Engineer: The target is a bacterial DUF4160 domain-containing protein, and the binder is a nanobody, numbered sequentially along its chain. How does the starting design sit?

Target: MSPTVFRDGEFRFFFFSREESRPHIHVSHPDGEAKFWLSPTVELARNIGLSSQRIKEAERLVETRQQEIIDAWNNHFCG

Starting design: QVQLVESGGGLVQAGGSLRLSCTASGRTVDNFDFAWFRQAPGKEREFLATVDWRRGRTYYMDSVKGRFTISRDKGKNTVYLQMDSLKPEDTAVYYCTAVEDGKPYEEYWGQGTQVTVSS

Backbone model:
């Protein structure tokens, strides 16, 4: 049970678990799955299967909505 | 270096079941996530499911949720894909993959195992 934070096209952005204290978000796509750190800056943490193009697309979406995602993270795990 | 070896593929009748195995060797995989992909002839590779090694948390694409189960056995250093209610459209080469957290450009892939589902 992995709550969706938002979707864009074939990307689904969601929280998986809080095994790490550093805020992060997962993204799934038919081509693969990745994880991004949210702070202090958006940074790719892990990738399985996504091309460099897909990673750049996902990273841009996370950067554009970074504060919204951090707020959602805090509400989900800290609130 | 991590080596991944898939096994358990074969021919099965529609409605049947298979369990694929992916055995990891070469180094500890404690900080790795594992995934299964498949590729049917003439189609793009498709991501199916992932499991994190340390905690065993799983994620499934909707196309296989409810029919496929990903799991791992730390004692055997092995990841499994249990495939139930198989359909002819599940016919493909199935690949095991792994990536270490924090090293997003160092993906490891197995050579694949063929699954053929006959009607």
């Amino acid at each position: 049970m992995s709550p969706t934070v938002f979707r864009d096209g074939e990307f689904r952005f969601f929280f998986f678990s809080r095994e790490e204290s550093r805020p992060h978000i997962h993204v799934s796509h038919p081509d693969g799955e990745a994880k991004f750190w949210l702070s202090p800056t958006v940074e790719l943490a892990r990738n399985i299967g996504l091309s460099s193009q897909r990673i750049k697309e996902a990273e841009r979406l996370v950067e554009t909505r970074q504060q919204e995602i951090i707020d959602a993270w805090n509400n989900h795990f800290c609130g | 270096q991590v080596q991944l070896v898939e096994s358990g593929g074969g021919l099965v009748q529609a409605g049947g079941s298979l369990r694929l195995s992916c055995t990891a060797s070469g180094r500890t995989v404690d900080n790795f996530d594992f995934a299964w992909f498949r590729q049917a002839p003439g189609k793009e590779r498709e991501f199916l499911a992932t499991v994190d090694w340390r905690r065993g948390r799983t994620y499934y694409m909707d196309s296989v949720k409810g029919r496929f189960t990903i799991s791992r056995d730390k004692g055997k250093n092995t990841v499994y894909l249990q495939m139930d209610s198989l359909k002819p459209e599940d016919t493909a080469v199935y690949y095991c993959t792994a990536v270490e957290d924090g090293k997003p450009y160092e993906e490891y892939w197995g050579q694949g195992t063929q699954v053929t589902v006959s009607s």

Analyst: All structures and binding effects here come from prediction, not measurement. The binder's CDR3 lies along target residues Leu44 to Gly49, while its CDR2 reaches the target's Arg12, Phe14, Phe16, Glu19 and Ser28. CDR1 meets the target's Arg46 and Ile48, and framework residues Phe37 and Phe47 flank target Gly32.

Engineer: The first round changes threonine 97 to tyrosine and glutamate 107 to glutamine, both in CDR3. Thr97 grazes target Ile48, while Glu107 rests on it and hydrogen-bonds to Asn47 and the Gly49 backbone. What happens?

Analyst: A large predicted loss. No reliable pose emerges, so crowding by the tyrosine is only a guess.

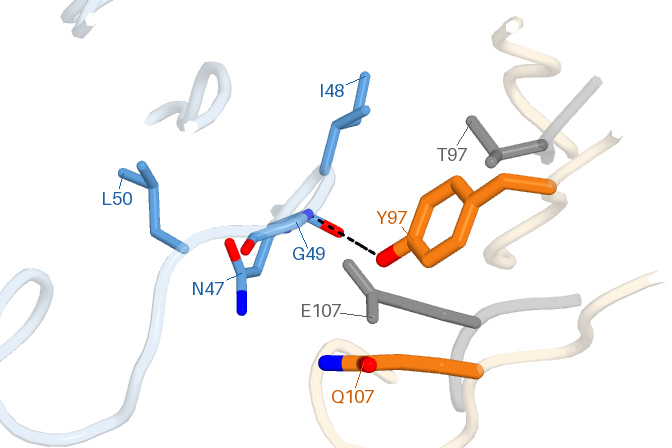
Threonine 97 to tyrosine and glutamate 107 to glutamine near target Asn47, Ile48 and Gly49, with old side chains gray, new ones orange and target residues blue. Here and below, any dashes link polar atoms that lie close in one sampled model; some don't hold up in repeat predictions, and the text doesn't count them.

Engineer: What about threonine 50 to methionine in CDR2, with threonine 97 to tryptophan? Both threonines just brush target Ile48.

Analyst: That is expected to hurt badly, and the binder cannot be placed with confidence. Both replacements are larger, so space may be short. The starting design stays.

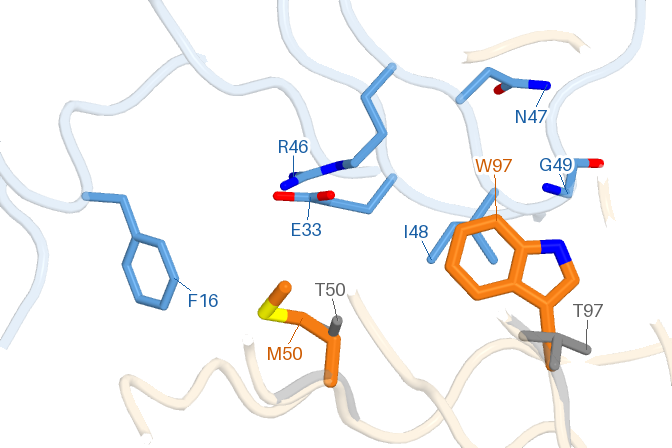
Threonine 50 to methionine and threonine 97 to tryptophan, overlaid on the earlier pose near target Glu33, Arg46 and Ile48.

Engineer: Next come tyrosine 59 to isoleucine and proline 104 to leucine. In CDR2, Tyr59 hydrogen-bonds to target Arg12 and Ser28 and lies against Phe14. In CDR3, Pro104 covers target Leu44, Ala45 and Arg46.

Analyst: The predicted loss is large, with no dependable pose. The pair removes an aromatic hydrogen-bonding group and a backbone restraint, and either could matter.

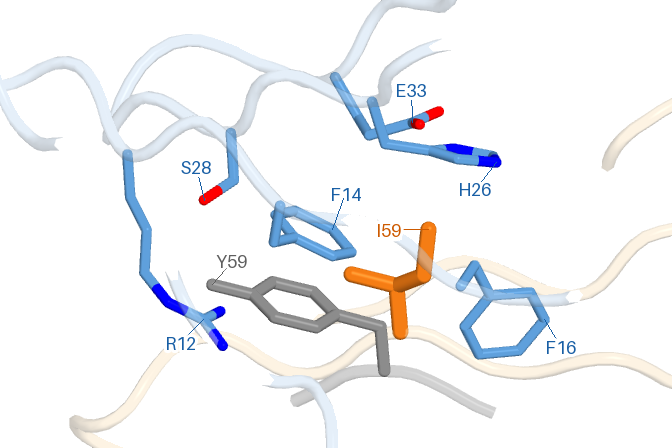
Tyrosine 59 to isoleucine near target Arg12, Phe14 and Ser28.

Engineer: And aspartate 33 to alanine with arginine 57 to asparagine? Asp33, in CDR1, forms a salt bridge with target Arg46 but sits near target Glu33. Arg57, in CDR2, leans on target Phe16.

Analyst: This pair is expected to help and becomes the best design so far. Ala33 still touches Arg46, which now pairs with binder Asp101. Asn57 keeps the Phe16 contact and hydrogen-bonds to target Ser17. Relieving repulsion while replacing the salt bridge may explain the gain, though neither mutation is isolated.

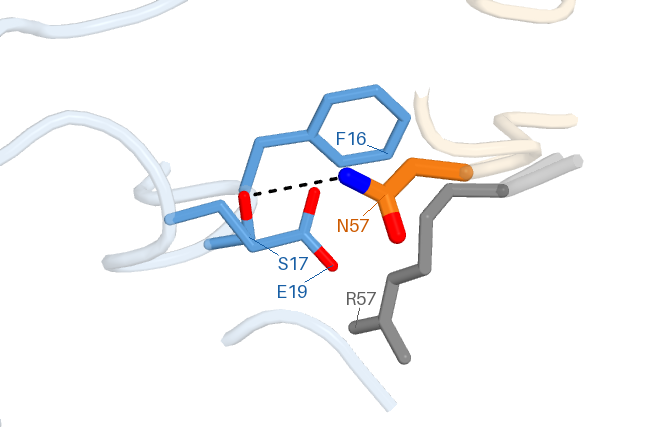
Arginine 57 to asparagine beside target Phe16, Ser17 and Glu19.

Engineer: On that design, take phenylalanine 34 to tryptophan and asparagine 57 to lysine. Phe34, in CDR1, skims target Ile48, and Asn57 has those Phe16 and Ser17 contacts.

Analyst: It comes out as a predicted loss. Trp34 adds no contact, and Lys57 keeps Phe16 but drops the Ser17 bond. Either larger side chain might fit less well.

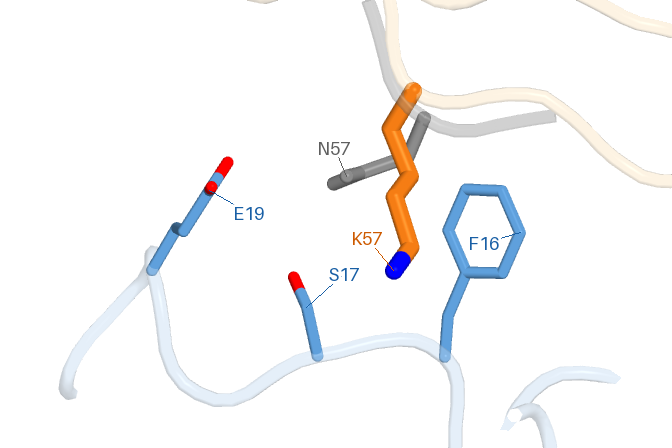
Asparagine 57 to lysine beside target Phe16, Ser17 and Glu19.

Engineer: How about asparagine 57 to isoleucine with tyrosine 59 to alanine? Both touch target Phe16, alongside Asn57's bond to Ser17 and Tyr59's contacts with Arg12, Phe14 and Ser28.

Analyst: Together they are expected to hurt. Ile57 touches Phe16 and Ser17, and Ala59 still meets both phenylalanines, but the hydrogen bonds at both positions disappear. Losing the tyrosine's reach to Arg12 and Ser28 plausibly contributes.

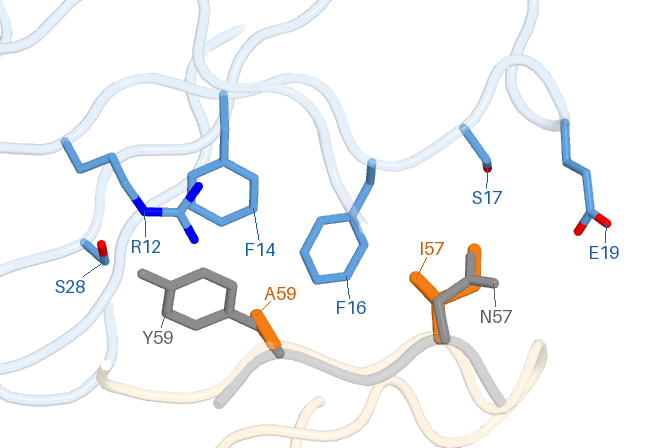
Tyrosine 59 to alanine and asparagine 57 to isoleucine near target Arg12, Phe14, Phe16, Ser17 and Ser28.

Engineer: Now asparagine 57 to valine, at target Phe16 and Ser17, with threonine 97 to methionine, at the edge of target Ile48?

Analyst: A large predicted loss, without a trustworthy pose. Every enlargement of binder position 97 has gone this way, hinting at limited room, though each came with another mutation.

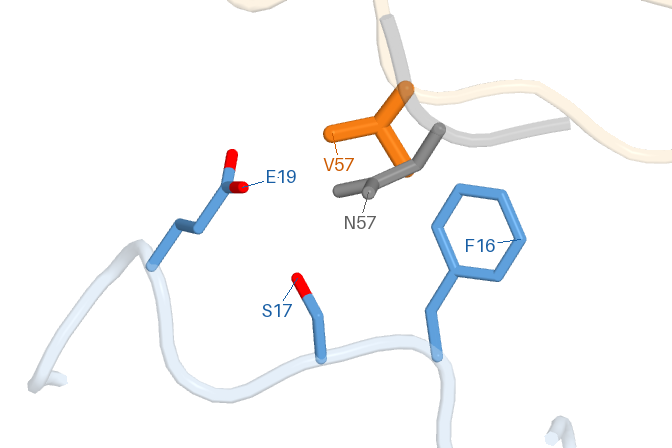
Asparagine 57 to valine near target Phe16, Ser17 and Glu19.

Engineer: What does proline 104 to arginine do alone? The proline rests on target Leu44 and Arg46.

Analyst: It is expected to hurt severely, leaving no credible pose. Proline's compact ring probably both fits this surface and holds CDR3 in shape.

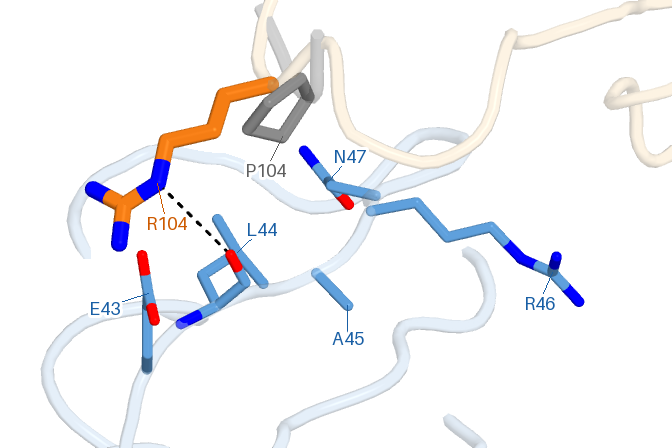
Proline 104 to arginine near target Leu44, Ala45 and Arg46.

Engineer: Next are alanine 35 to serine in CDR1 and arginine 55 to tyrosine in CDR2. Ala35 sits against target Ile48, and Arg55 now has a salt bridge with target Glu19.

Analyst: That is a predicted gain, making this the best design so far. Ser35 only grazes Ile48, and Tyr55 lies against Glu19 without the salt bridge. Binder Asp52, Tyr59 and Thr97 gain packing against target Phe16, Arg12 and Ile48, respectively. The interface may settle more snugly, but the credit belongs to the pair.

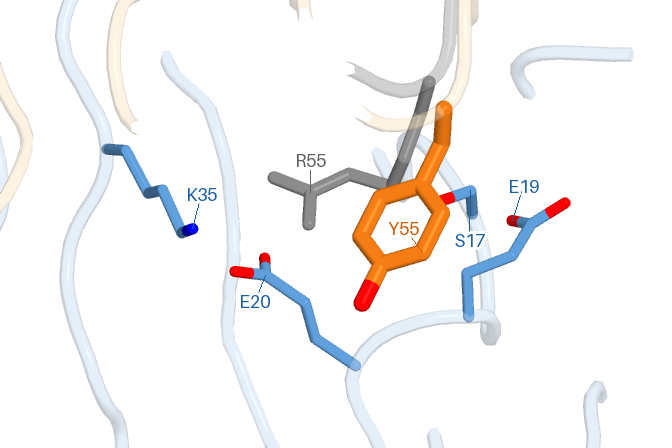
Arginine 55 to tyrosine near target Ser17, Glu19 and Glu20.

Engineer: From there, what of tyrosine 55 to isoleucine with lysine 103 to arginine? Tyr55 contacts target Glu19, and Lys103, in CDR3, hardly reaches target Ala45.

Analyst: The prediction is a large loss. Both new residues keep those contacts. Binder Asn57 loses a hydrogen bond it had formed with Glu19, while binder Asp52 gains a salt bridge with target Arg46. These shifts do not readily explain so large a drop.

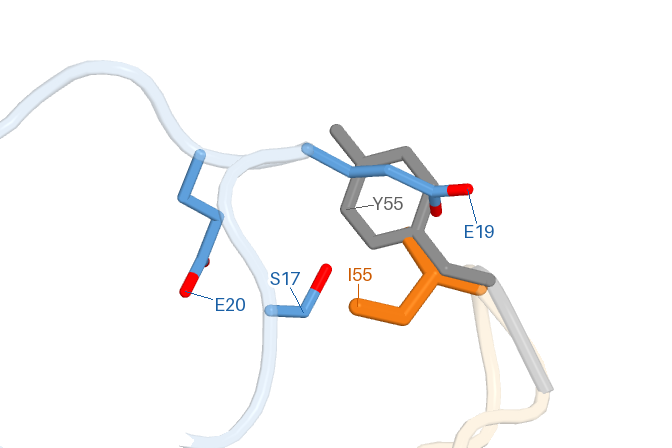
Tyrosine 55 to isoleucine near target Ser17, Glu19 and Glu20.

Engineer: And asparagine 57 to valine by itself? Asn57 touches target Phe16 and hydrogen-bonds to Ser17 and Glu19.

Analyst: Predicted binding is essentially unchanged, so Asn57 stays. Valine gives up the hydrogen bonds but fits against Phe16 and Ser17, suggesting that compact packing is enough. That also points toward Met97 as the trouble in the earlier valine pair, although the background differed.

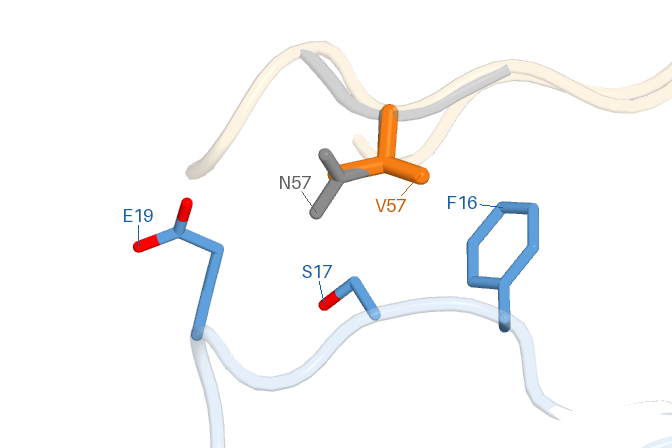
Asparagine 57 to valine beside target Phe16, Ser17 and Glu19.

Engineer: Consider serine 35 to aspartate with tyrosine 59 to histidine. Ser35 brushes target Ile48, while Tyr59 bonds to target Arg12 and Ser28 and lies on Phe14 and Phe16.

Analyst: The combination is expected to hurt. His59 preserves the tyrosine's contacts, but Asp35 puts negative charge against target Glu33. Binder Asn57 and Glu107 also lose their bonds to target Glu19 and Asn47, respectively. Charge repulsion is a likely contributor.

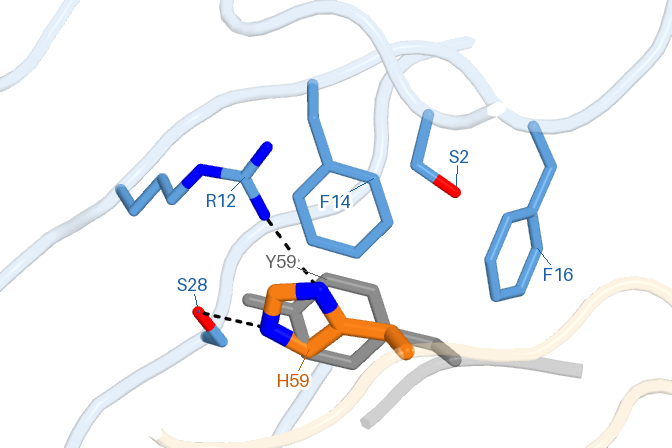
Tyrosine 59 to histidine near target Arg12, Phe14, Phe16 and Ser28.

Engineer: What about tyrosine 55 to threonine with glycine 102 to valine? Tyr55 meets target Glu19, and Gly102, in CDR3, makes a backbone hydrogen bond with target Ala45.

Analyst: A large loss is predicted. The binder adopts a different pose, where neither new residue holds a lasting contact. Valine may disfavor a backbone shape that glycine allows, though the missing tyrosine ring could also matter.

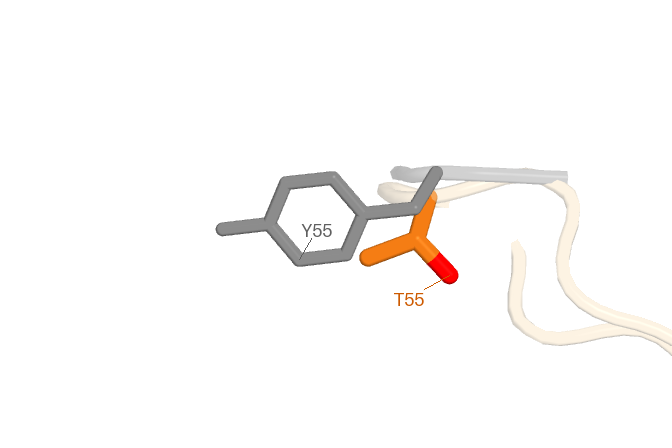
Tyrosine 55 to threonine, with the old binder overlaid on the new pose and no target residue close enough to draw.

Engineer: Then tyrosine 105 to tryptophan? This CDR3 tyrosine touches only target Leu44.

Analyst: It is expected to help, giving a new best design so far. Trp105 keeps Leu44 and extends to target Ser51 and the helix residues Ser52 and Ile55. The broader ring probably buries more of this partly hydrophobic patch.

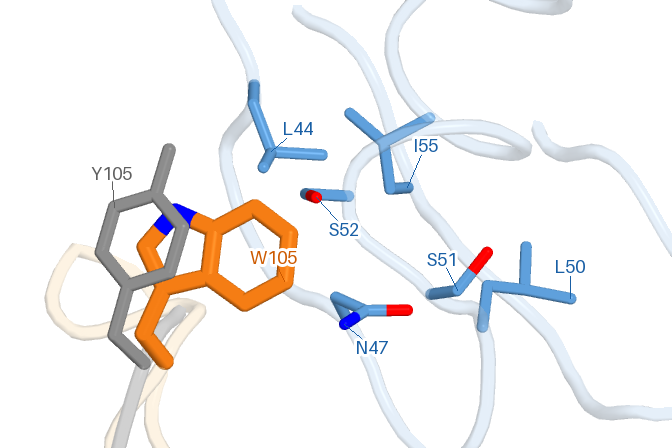
Tyrosine 105 to tryptophan near target Leu44, Ser51, Ser52 and Ile55.

Engineer: How do tyrosine 59 to glycine and aspartate 101 to serine fare? Tyr59 spans target Arg12, Phe14, Phe16 and Ser28. Asp101, in CDR3, forms salt bridges with target Lys35 and Arg46, though it lies near Glu20.

Analyst: They bring a large predicted loss. Gly59 scarcely reaches Phe16, and Ser101 merely touches Arg46. Nearby contacts rearrange, bringing binder Asp52 close to the like charge of target Glu20. Removing both the ring and the salt bridges probably weakens separate anchors at once.

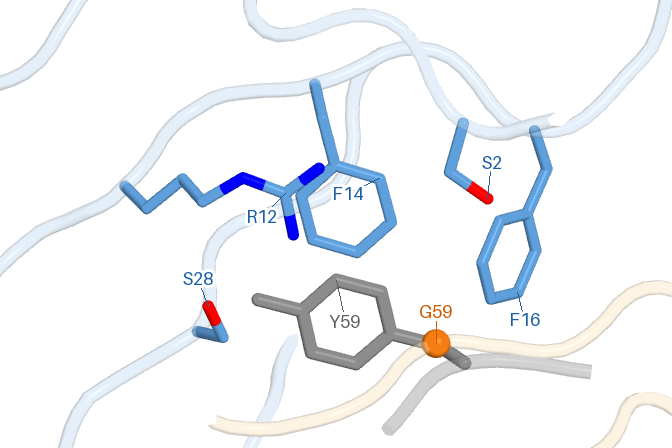
Tyrosine 59 to glycine near target Arg12, Phe14, Phe16 and Ser28.

Engineer: And proline 104 to aspartate, where the proline lies on target Leu44 and Arg46?

Analyst: That is expected to hurt. Asp104 makes no stable contact, and binder Trp105 slips off target Ser51 and Ser52. With opposite charges both faring worse here, the proline's shape seems to be what counts, perhaps by positioning its neighbor.

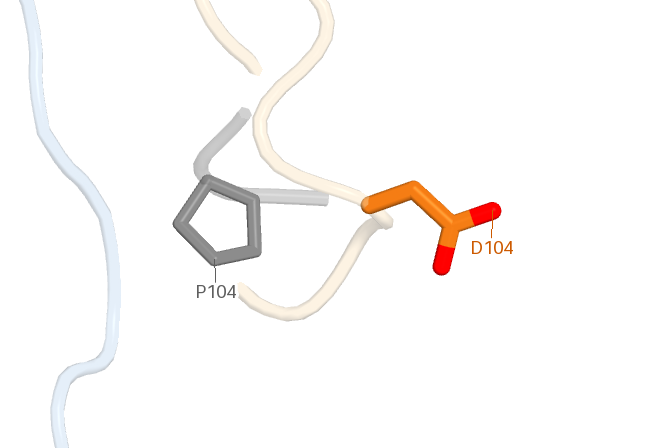
Proline 104 to aspartate, with the old binder overlaid on the new pose and no target residue close enough to draw.

Engineer: Which design comes out best overall?

Analyst: The one carrying Ala33, Ser35, Tyr55, Asn57 and Trp105. It shows a large predicted gain over the start, with a confidently modelled interface.

Final design: QVQLVESGGGLVQAGGSLRLSCTASGRTVDNFAFSWFRQAPGKEREFLATVDWRYGNTYYMDSVKGRFTISRDKGKNTVYLQMDSLKPEDTAVYYCTAVEDGKPWEEYWGQGTQVTVSS

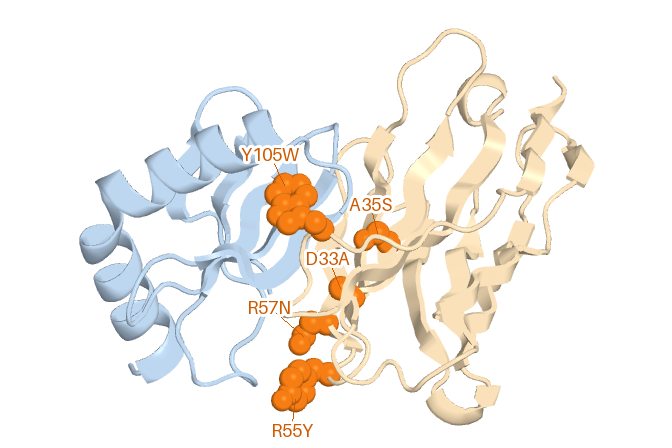
The whole final complex, with the target pale blue, the binder pale orange and side chains that differ from the start as orange spheres.

Engineer: So what does this target want from a binder?

Analyst: The predictions favor a CDR3 fitted along target Leu44 to Gly49, with Gly102 bonding to the backbone, a rigid Pro104, and a broad Trp105 reaching the helix. They retain binder Asp101 against target Lys35 and Arg46, and Glu107 at target Asn47. In CDR2, they favor a hydrogen-bonding aromatic at 59 for target Arg12, Phe14 and Ser28, a compact residue at 57 against Phe16, and tyrosine at 55 against Glu19.

They lean toward small, uncharged residues at binder positions 33 and 35, avoiding acids near target Glu33, and against bulk at 97. Most of these preferences rest on paired mutations, so the clearest are keeping Pro104 and placing tryptophan at 105.